# Shaping an antibody to a LuxR-related regulator

The surface this antibody Fv covers is mostly helical, with a short connecting loop at its centre. Charged side chains lie interspersed with hydrophobic patches and exposed backbone. The target is a LuxR C-terminal-related transcriptional regulator from Sutterellaceae, possibly a single domain of it.

Target sequence: MNLYSQLTEHQKKVVSLVAKGLTCSIIGERLGKSRRTIERHRGNVLRILRVDTPEELNNILAQISNGS

Starting design: VH: EVQLQQSGTVLARPGTSVKMSCKASGYSLTDYSMHWVKQRPGQGLEWIGSINAYRGSTNYKQKFKGKAKLTAVTSASTAYMEVNSLTNEDSAVYYCTRIRHWIGRDYWGQGTLVTVSA VL: DIQMTQTTSSLSASLGDRVTIGCRASQDLLLYSNWYQQKPDGAVRLLIYYNDDLESGVPSRFSGSGSGTHFSLTISNLEQEDIGTYFCHQNLSIHRTFGSGTKLEIK

The two are predicted to dock like this:
Amino acid sequence: MNLYSQLTEHQKKVVSLVAKGLTCSIIGERLGKSRRTIERHRGNVLRILRVDTPEELNNILAQISNGS
Amino acid sequence: EVQLQQSGTVLARPGTSVKMSCKASGYSLTDYSMHWVKQRPGQGLEWIGSINAYRGSTNYKQKFKGKAKLTAVTSASTAYMEVNSLTNEDSAVYYCTRIRHWIGRDYWGQGTLVTVSA
Amino acid sequence: DIQMTQTTSSLSASLGDRVTIGCRASQDLLLYSNWYQQKPDGAVRLLIYYNDDLESGVPSRFSGSGSGTHFSLTISNLEQEDIGTYFCHQNLSIHRTFGSGTKLEIK
Repeated sequence: MNLYSQLTEHQKKVVSLVAKGLTCSIIGERLGKSRRTIERHRGNVLRILRVDTPEELNNILAQISNGS
Repeated sequence: EVQLQQSGTVLARPGTSVKMSCKASGYSLTDYSMHWVKQRPGQGLEWIGSINAYRGSTNYKQKFKGKAKLTAVTSASTAYMEVNSLTNEDSAVYYCTRIRHWIGRDYWGQGTLVTVSA
Repeated sequence: DIQMTQTTSSLSASLGDRVTIGCRASQDLLLYSNWYQQKPDGAVRLLIYYNDDLESGVPSRFSGSGSGTHFSLTISNLEQEDIGTYFCHQNLSIHRTFGSGTKLEIK
């Protein structure tokens, strides 16, 4: 029932790479998407997760790992 | 469309409390955290804390823990900040803001002036 | 908390000038530096986010640059409405911090 489970497989890939600190340009290269597309995906994922900062994102991801 | 409307100027005495409001329109208060920022006369912007109305959680800068209290009433689309035990150091303009982190714009309230005088 | 340092507190420039305002962070911010403008009437708006992305509705004469711990805001072709105070800001951590601000005046 967590917000992470609402993400698509592509959104999960994007969020994991954002959490590692990769730029949208590098993420785009890895996923075969433009930088602009990744920027849009990153914004949408962060809004879905209701997080404002990378610290909050990492906290959410750590909670999901511990609670699985 | 998106607007953050803050409550009016407060004249307060030392040792009292003030509760100010920030009414959000044009979006759901549960979709974005609300942040509060302090600015003393002639000084810069100082982050106080944030409230996530979806999770019901708050974060505070250490110096404001126990000094400021953030709440939200989602049915009224309104966030609140209460500042207790007022001193002259609390005289400031206080802003509420929806800080951009996603697709969309950053939005700031117009500020609430609080003046604490003996 | 992450410290944001703006060593220039005020700056005077002429219409049409190029102005650069600097900021240093106490640690690597990755992509998470931002620039805010506060108008003389107190109104605050975001100009630059993710180090160098321009917020919608902000004129293209504003640009951001830098990475890691050093960031700058550049205003090209300075206009009268650019009077105000400019703050750098970080959102890497939950506890946000702003620089002390750089007041821009036009001669």

All structures and outcomes here are model predictions, and experiments might show something different. Each round mutates the template, meaning the best design so far, and is compared with it. Numbering is sequential along each chain. Binder residues carry VH or VL, and all others belong to the target.

## Round 1: VH R100F

Imagine the starting design with only VH R100F, in CDR-H3. How would its affinity compare? It is predicted to be higher. VH Arg100 has no lasting contact with the target, whereas phenylalanine rests against Leu46 and Arg47. A neutral ring probably suits this greasy patch better than a positive charge beside another arginine. This becomes the template.

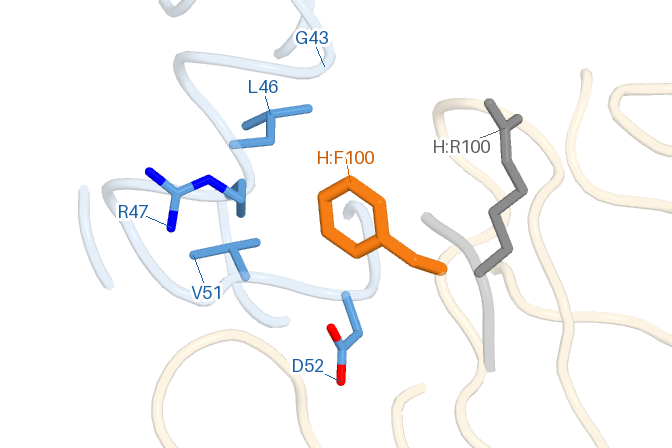
VH R100F near Leu46 and Arg47, with the old side chain gray, the new one orange and target residues blue. Only one of the repeated predictions is pictured each time, with dashes for its possible hydrogen bonds; the text follows the consensus of the predictions, so the two can differ.

## Round 2: VH F100Y

Is binding impaired by VH F100Y? Yes, the prediction is weaker binding. Tyrosine keeps the Arg47 contact and hydrogen-bonds to the backbone of Gly43 and Arg47, but gives up Leu46. The polar bonds apparently do not repay the lost hydrophobic contact, so VH Phe100 stays.

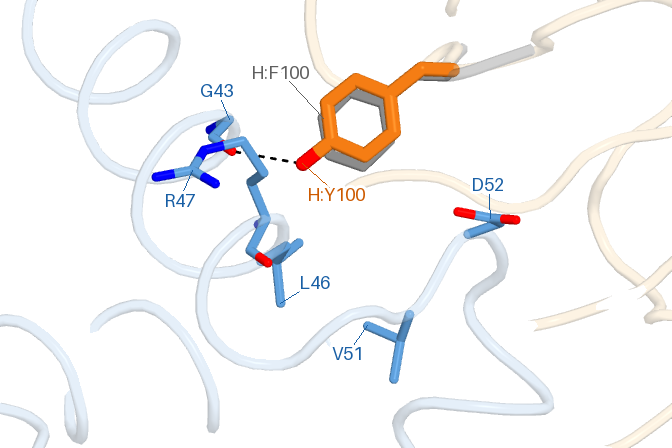
VH F100Y beside Gly43, Leu46 and Arg47.

## Round 3: VH I99L and F100R

Does pairing VH I99L with F100R help, hurt or do neither? It hurts predicted binding. The restored arginine abandons Leu46 and Arg47, and VH Leu99 loses isoleucine's faint touch on Asp52. Undoing round 1 could explain this, though leucine's share is unknown. The template stands.

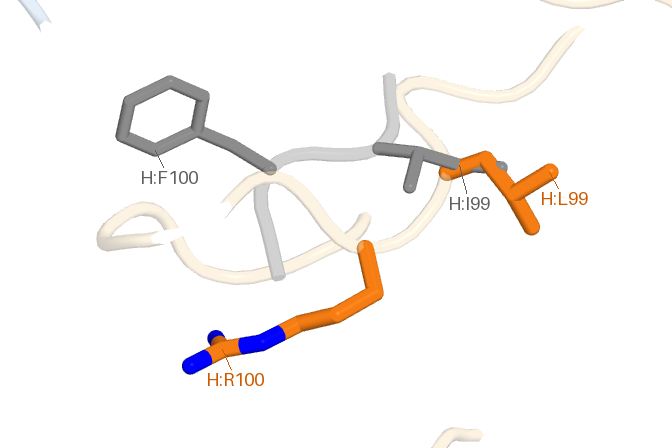
VH F100R and I99L, with the old binder laid onto the new pose.

## Round 4: VH D31F and I99S

Suppose the template carries VH D31F and I99S. Where does affinity go? It is expected to fall. In CDR-H1, VH Asp31 forms salt bridges with Arg47 and Arg50, while phenylalanine merely leans on Arg50. VH Ser99 grazes Asp52 as isoleucine does. Lost charge pairing is a plausible cause, but the mutations are not separated. Neither is kept.

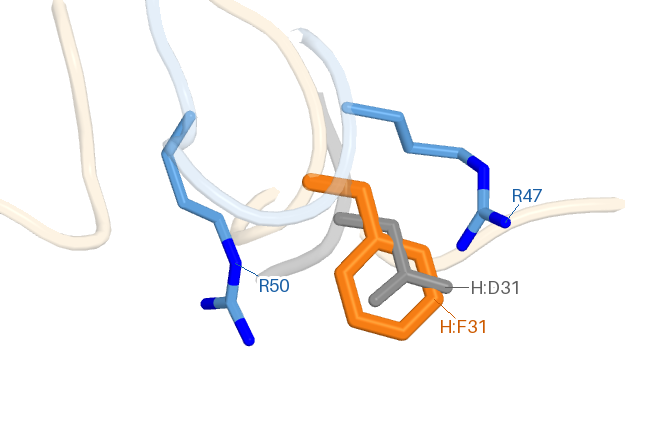
VH D31F beside Arg47 and Arg50.

## Round 5: VH Y54I and VL I94V

Do VH Y54I and VL I94V impair binding? Yes, severely, in the model. VH Tyr54 in CDR-H2 spans Leu3 and Arg50, but isoleucine reaches only Arg50. In CDR-L3, valine preserves the contacts with Glu55 and Glu56. The visible loss is greater at VH 54, although either mutation could contribute. Both are dropped.

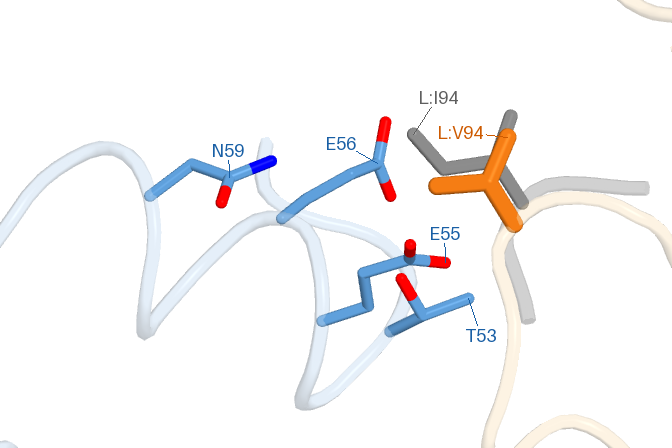
VL I94V beside Glu55 and Glu56.

## Round 6: VH W102Q and VL R96M

How would you rate VH W102Q with VL R96M? The pair badly hurts predicted binding and is discarded. VH Trp102 in CDR-H3 nestles among Val18, Leu46, Asp52, Thr53 and Pro54. Glutamine retains only Leu46 from that packing and loses the hydrogen bond to the Val51 backbone, suggesting that this hollow needs a broad ring. Methionine also removes a positive charge near Asp52, which may add to the cost.

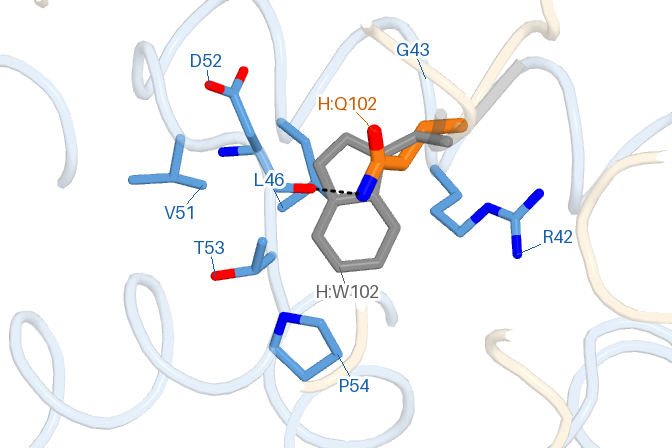
VH W102Q among Leu46, Val51, Asp52, Thr53 and Pro54.

## Round 7: VH H35W

Picture the template with just VH H35W. How does affinity compare? It is computed to be lower. Histidine lightly touches Asp52, tryptophan makes no consistent contact, and VH Arg55 loses its bond to the Arg50 backbone. The larger ring may disturb the surrounding loops. Histidine stays.

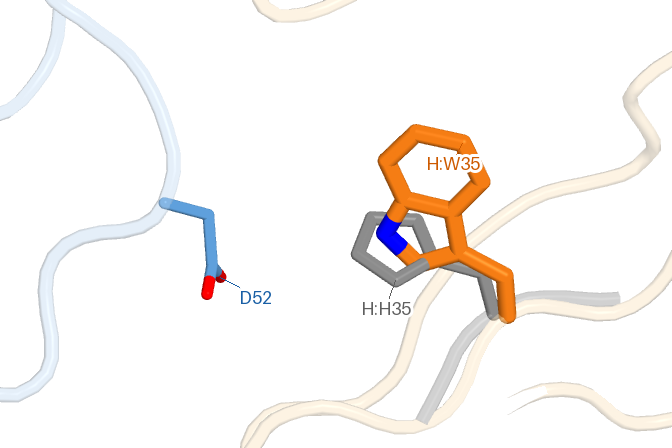
VH H35W near Asp52.

## Round 8: VH Y54S and VL Y32F

Does binding suffer from VH Y54S with VL Y32F? Yes, it is predicted to be far weaker. Serine hydrogen-bonds to Arg50 but leaves Leu3, and VH Asp31 loses its salt bridge to Arg50. In CDR-L1, phenylalanine sits against Pro54 just as tyrosine does. Suspicion falls on the serine, without proof, and the template is unchanged.

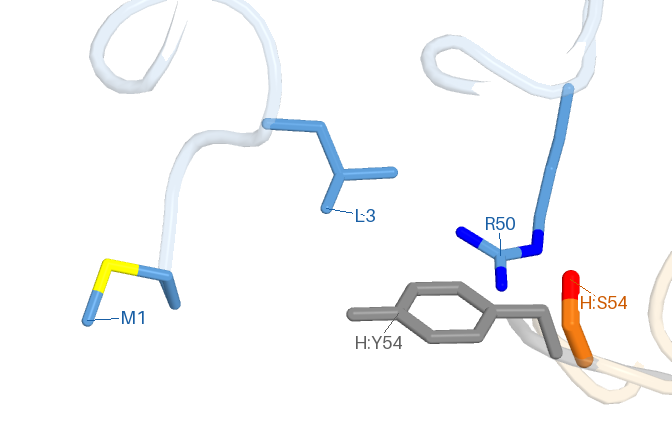
VH Y54S near Leu3 and Arg50.

## Round 9: VH Y32Q and VL Y32H

Are VH Y32Q and VL Y32H together helpful, harmful or neutral? Harmful, by prediction. VH Tyr32 lies against Arg47, whereas glutamine only brushes Arg47 and Asp52. VL His32 keeps the Pro54 contact. Losing a flat face against arginine may matter, but the effects cannot be untangled. Both tyrosines remain.

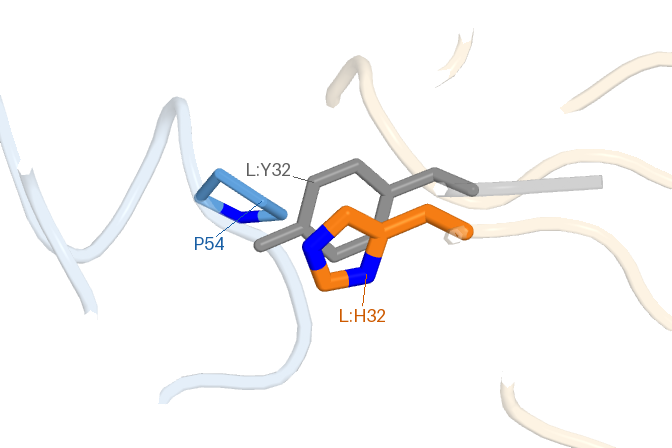
VL Y32H beside Pro54.

## Round 10: VH T30S

If only VH T30S changes, what happens to affinity? The modelled affinity is comparable. This CDR-H1 position hydrogen-bonds to Arg50 through its own backbone, which serine does equally well. With no clear gain, threonine stays.

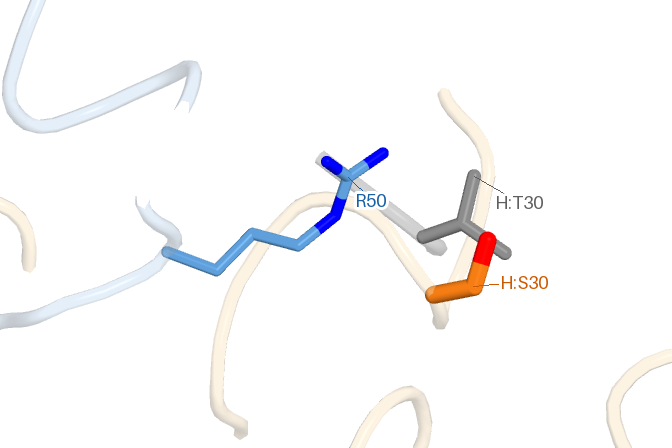
VH T30S beside Arg50.

## Round 11: VH Y54M

Is binding impaired by VH Y54M? Yes, according to the prediction. Methionine keeps Arg50 but loses Leu3. With no second mutation involved, this suggests that a flexible hydrophobic chain cannot replace a ring spanning both. Tyrosine is retained.

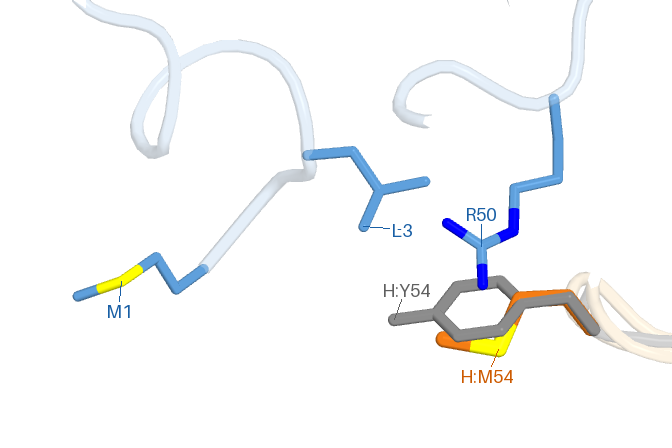
VH Y54M near Leu3 and Arg50.

## Round 12: VH S33N

Does VH S33N, in CDR-H1, help, hurt or do neither? It helps predicted binding. Serine hydrogen-bonds to Asp52, while the longer asparagine fits against Asp52 and bonds to both it and Glu56. VH Arg55 also gains a salt bridge with Glu56 and contact with Ile60. The amide seems to tie this acidic patch into a wider network, and the design becomes the template.

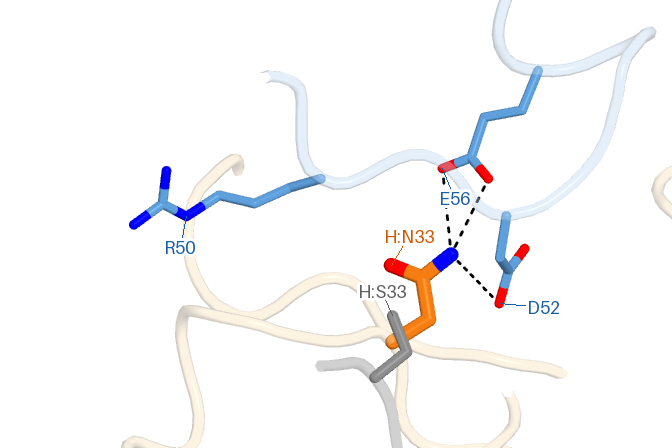
VH S33N near Arg50, Asp52 and Glu56.

## Round 13: VH I99L and VL I94A

Imagine adding VH I99L and VL I94A. How would affinity compare? It is predicted to be much lower. Leucine still skims Asp52. Alanine keeps its backbone bond to Glu55 but no longer presses against that residue, and VH Asn33 and VH Arg55 both release Glu56. Either mutation might loosen this network, and neither is carried forward.

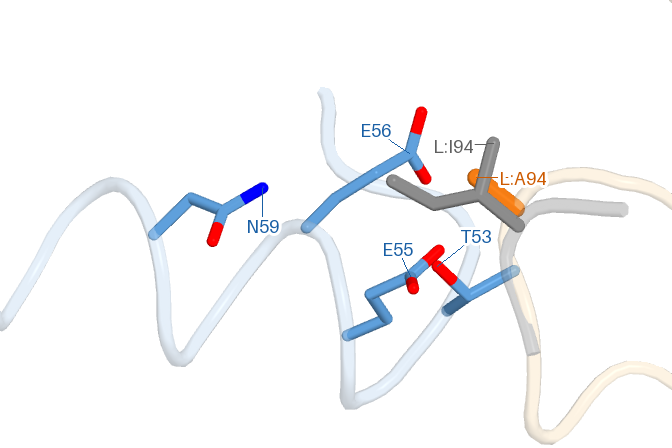
VL I94A beside Glu55 and Glu56.

## Round 14: VH I99P

Would VH I99P impair binding? Yes, the computed loss is large. The position itself gives up only a marginal contact with Asp52, but VH Phe100 leaves Leu46 and Arg47, and VH Asp31 loses its bridge to Arg47. Proline's constrained backbone probably reshapes CDR-H3. Isoleucine stays.

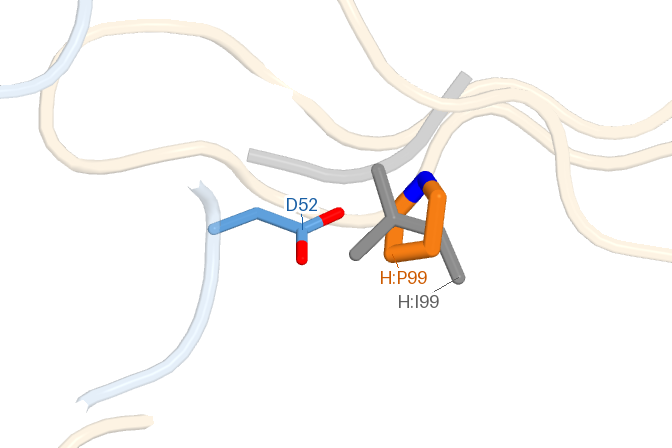
VH I99P near Asp52.

## Round 15: VL L31Q and N91S

What is your verdict on VL L31Q with N91S? They help, in the model, and both enter the template. In CDR-L1, glutamine gives up leucine's slight contact with Thr23. In CDR-L3, serine skirts Asp52, Thr53 and Pro54 as asparagine does. These contacts do not explain the gain, and neither mutation can be credited alone.

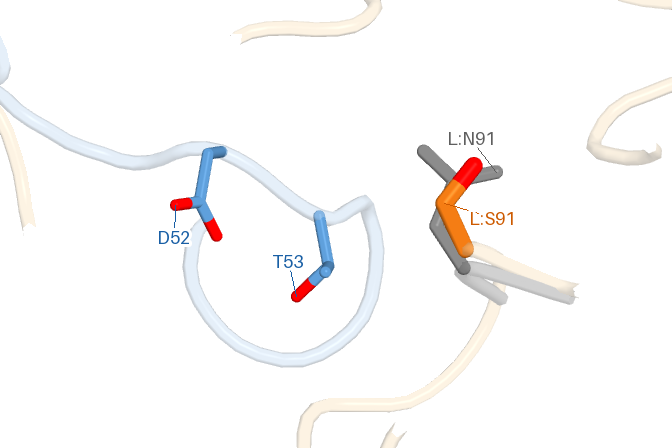
VL N91S near Asp52 and Thr53.

## Round 16: VH T30S

On this template, how does VH T30S affect affinity? Predicted affinity is roughly unchanged. The backbone bond to Arg50 again survives, so threonine's methyl group appears dispensable. The template stays as it is.

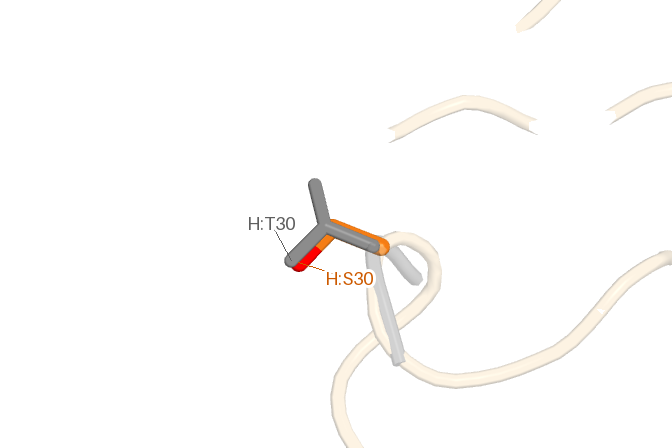
VH T30S, with no target residue close enough to be drawn.

## Round 17: VH Y54D

Is binding impaired by VH Y54D? Yes, it is expected to weaken. Aspartate touches Arg50 without forming a salt bridge and loses Leu3, while VH Arg55 loses its bond to the Leu49 backbone. An opposite charge seems no substitute for the ring's reach, so tyrosine stays.

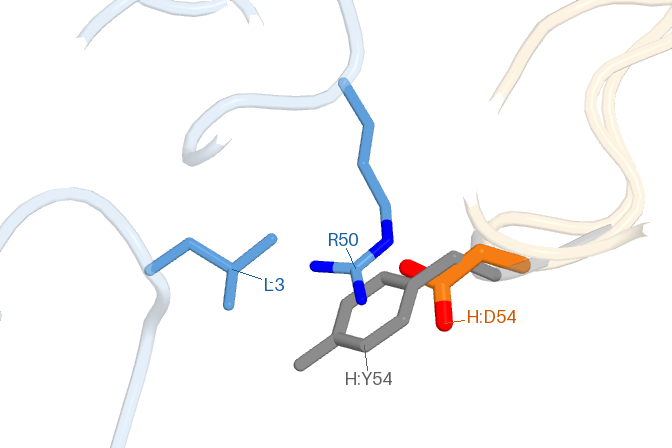
VH Y54D near Leu3 and Arg50.

## The final design

The best design comes from round 15 and carries VH S33N, VH R100F, VL L31Q and VL N91S. It is predicted to bind far better than the start, with moderate confidence in the modelled interface.

Final design: VH: EVQLQQSGTVLARPGTSVKMSCKASGYSLTDYNMHWVKQRPGQGLEWIGSINAYRGSTNYKQKFKGKAKLTAVTSASTAYMEVNSLTNEDSAVYYCTRIFHWIGRDYWGQGTLVTVSA VL: DIQMTQTTSSLSASLGDRVTIGCRASQDLLQYSNWYQQKPDGAVRLLIYYNDDLESGVPSRFSGSGSGTHFSLTISNLEQEDIGTYFCHQSLSIHRTFGSGTKLEIK

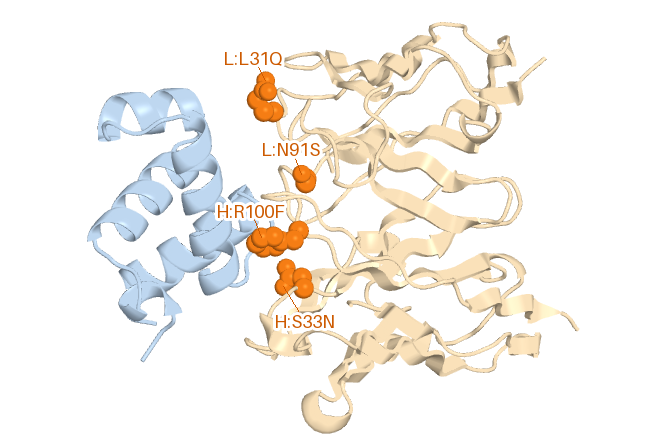
The final complex, with the target pale blue, the binder pale orange and side chains that differ from the start as orange spheres.

## What this target wants

The predictions favor aromatic rings on the hydrophobic patches: phenylalanine at VH 100 against Leu46 and Arg47, and tyrosine at VH 54 across Leu3 and Arg50. They also favor polar partners for the acidic patch, with VH Asn33 bonding to Asp52 and Glu56 and VH Arg55 pairing with Glu56.

Evidence from paired mutations is less direct. It supports keeping the broad VH Trp102 in its hollow, acidic VH Asp31 by Arg47 and Arg50, aromatic VH Tyr32 against Arg47, basic VL Arg96 by Asp52, and bulky VL Ile94 over Glu55 and Glu56. VL Gln31 and VL Ser91 are favored as a pair, and VH 30 accepts threonine or serine.

The predictions argue against arginine or tyrosine at VH 100, tryptophan at VH 35, and replacements at VH 54 that surrender Leu3. They strongly disfavor proline at VH 99, a position that hardly meets the target yet appears to hold its neighbours in place.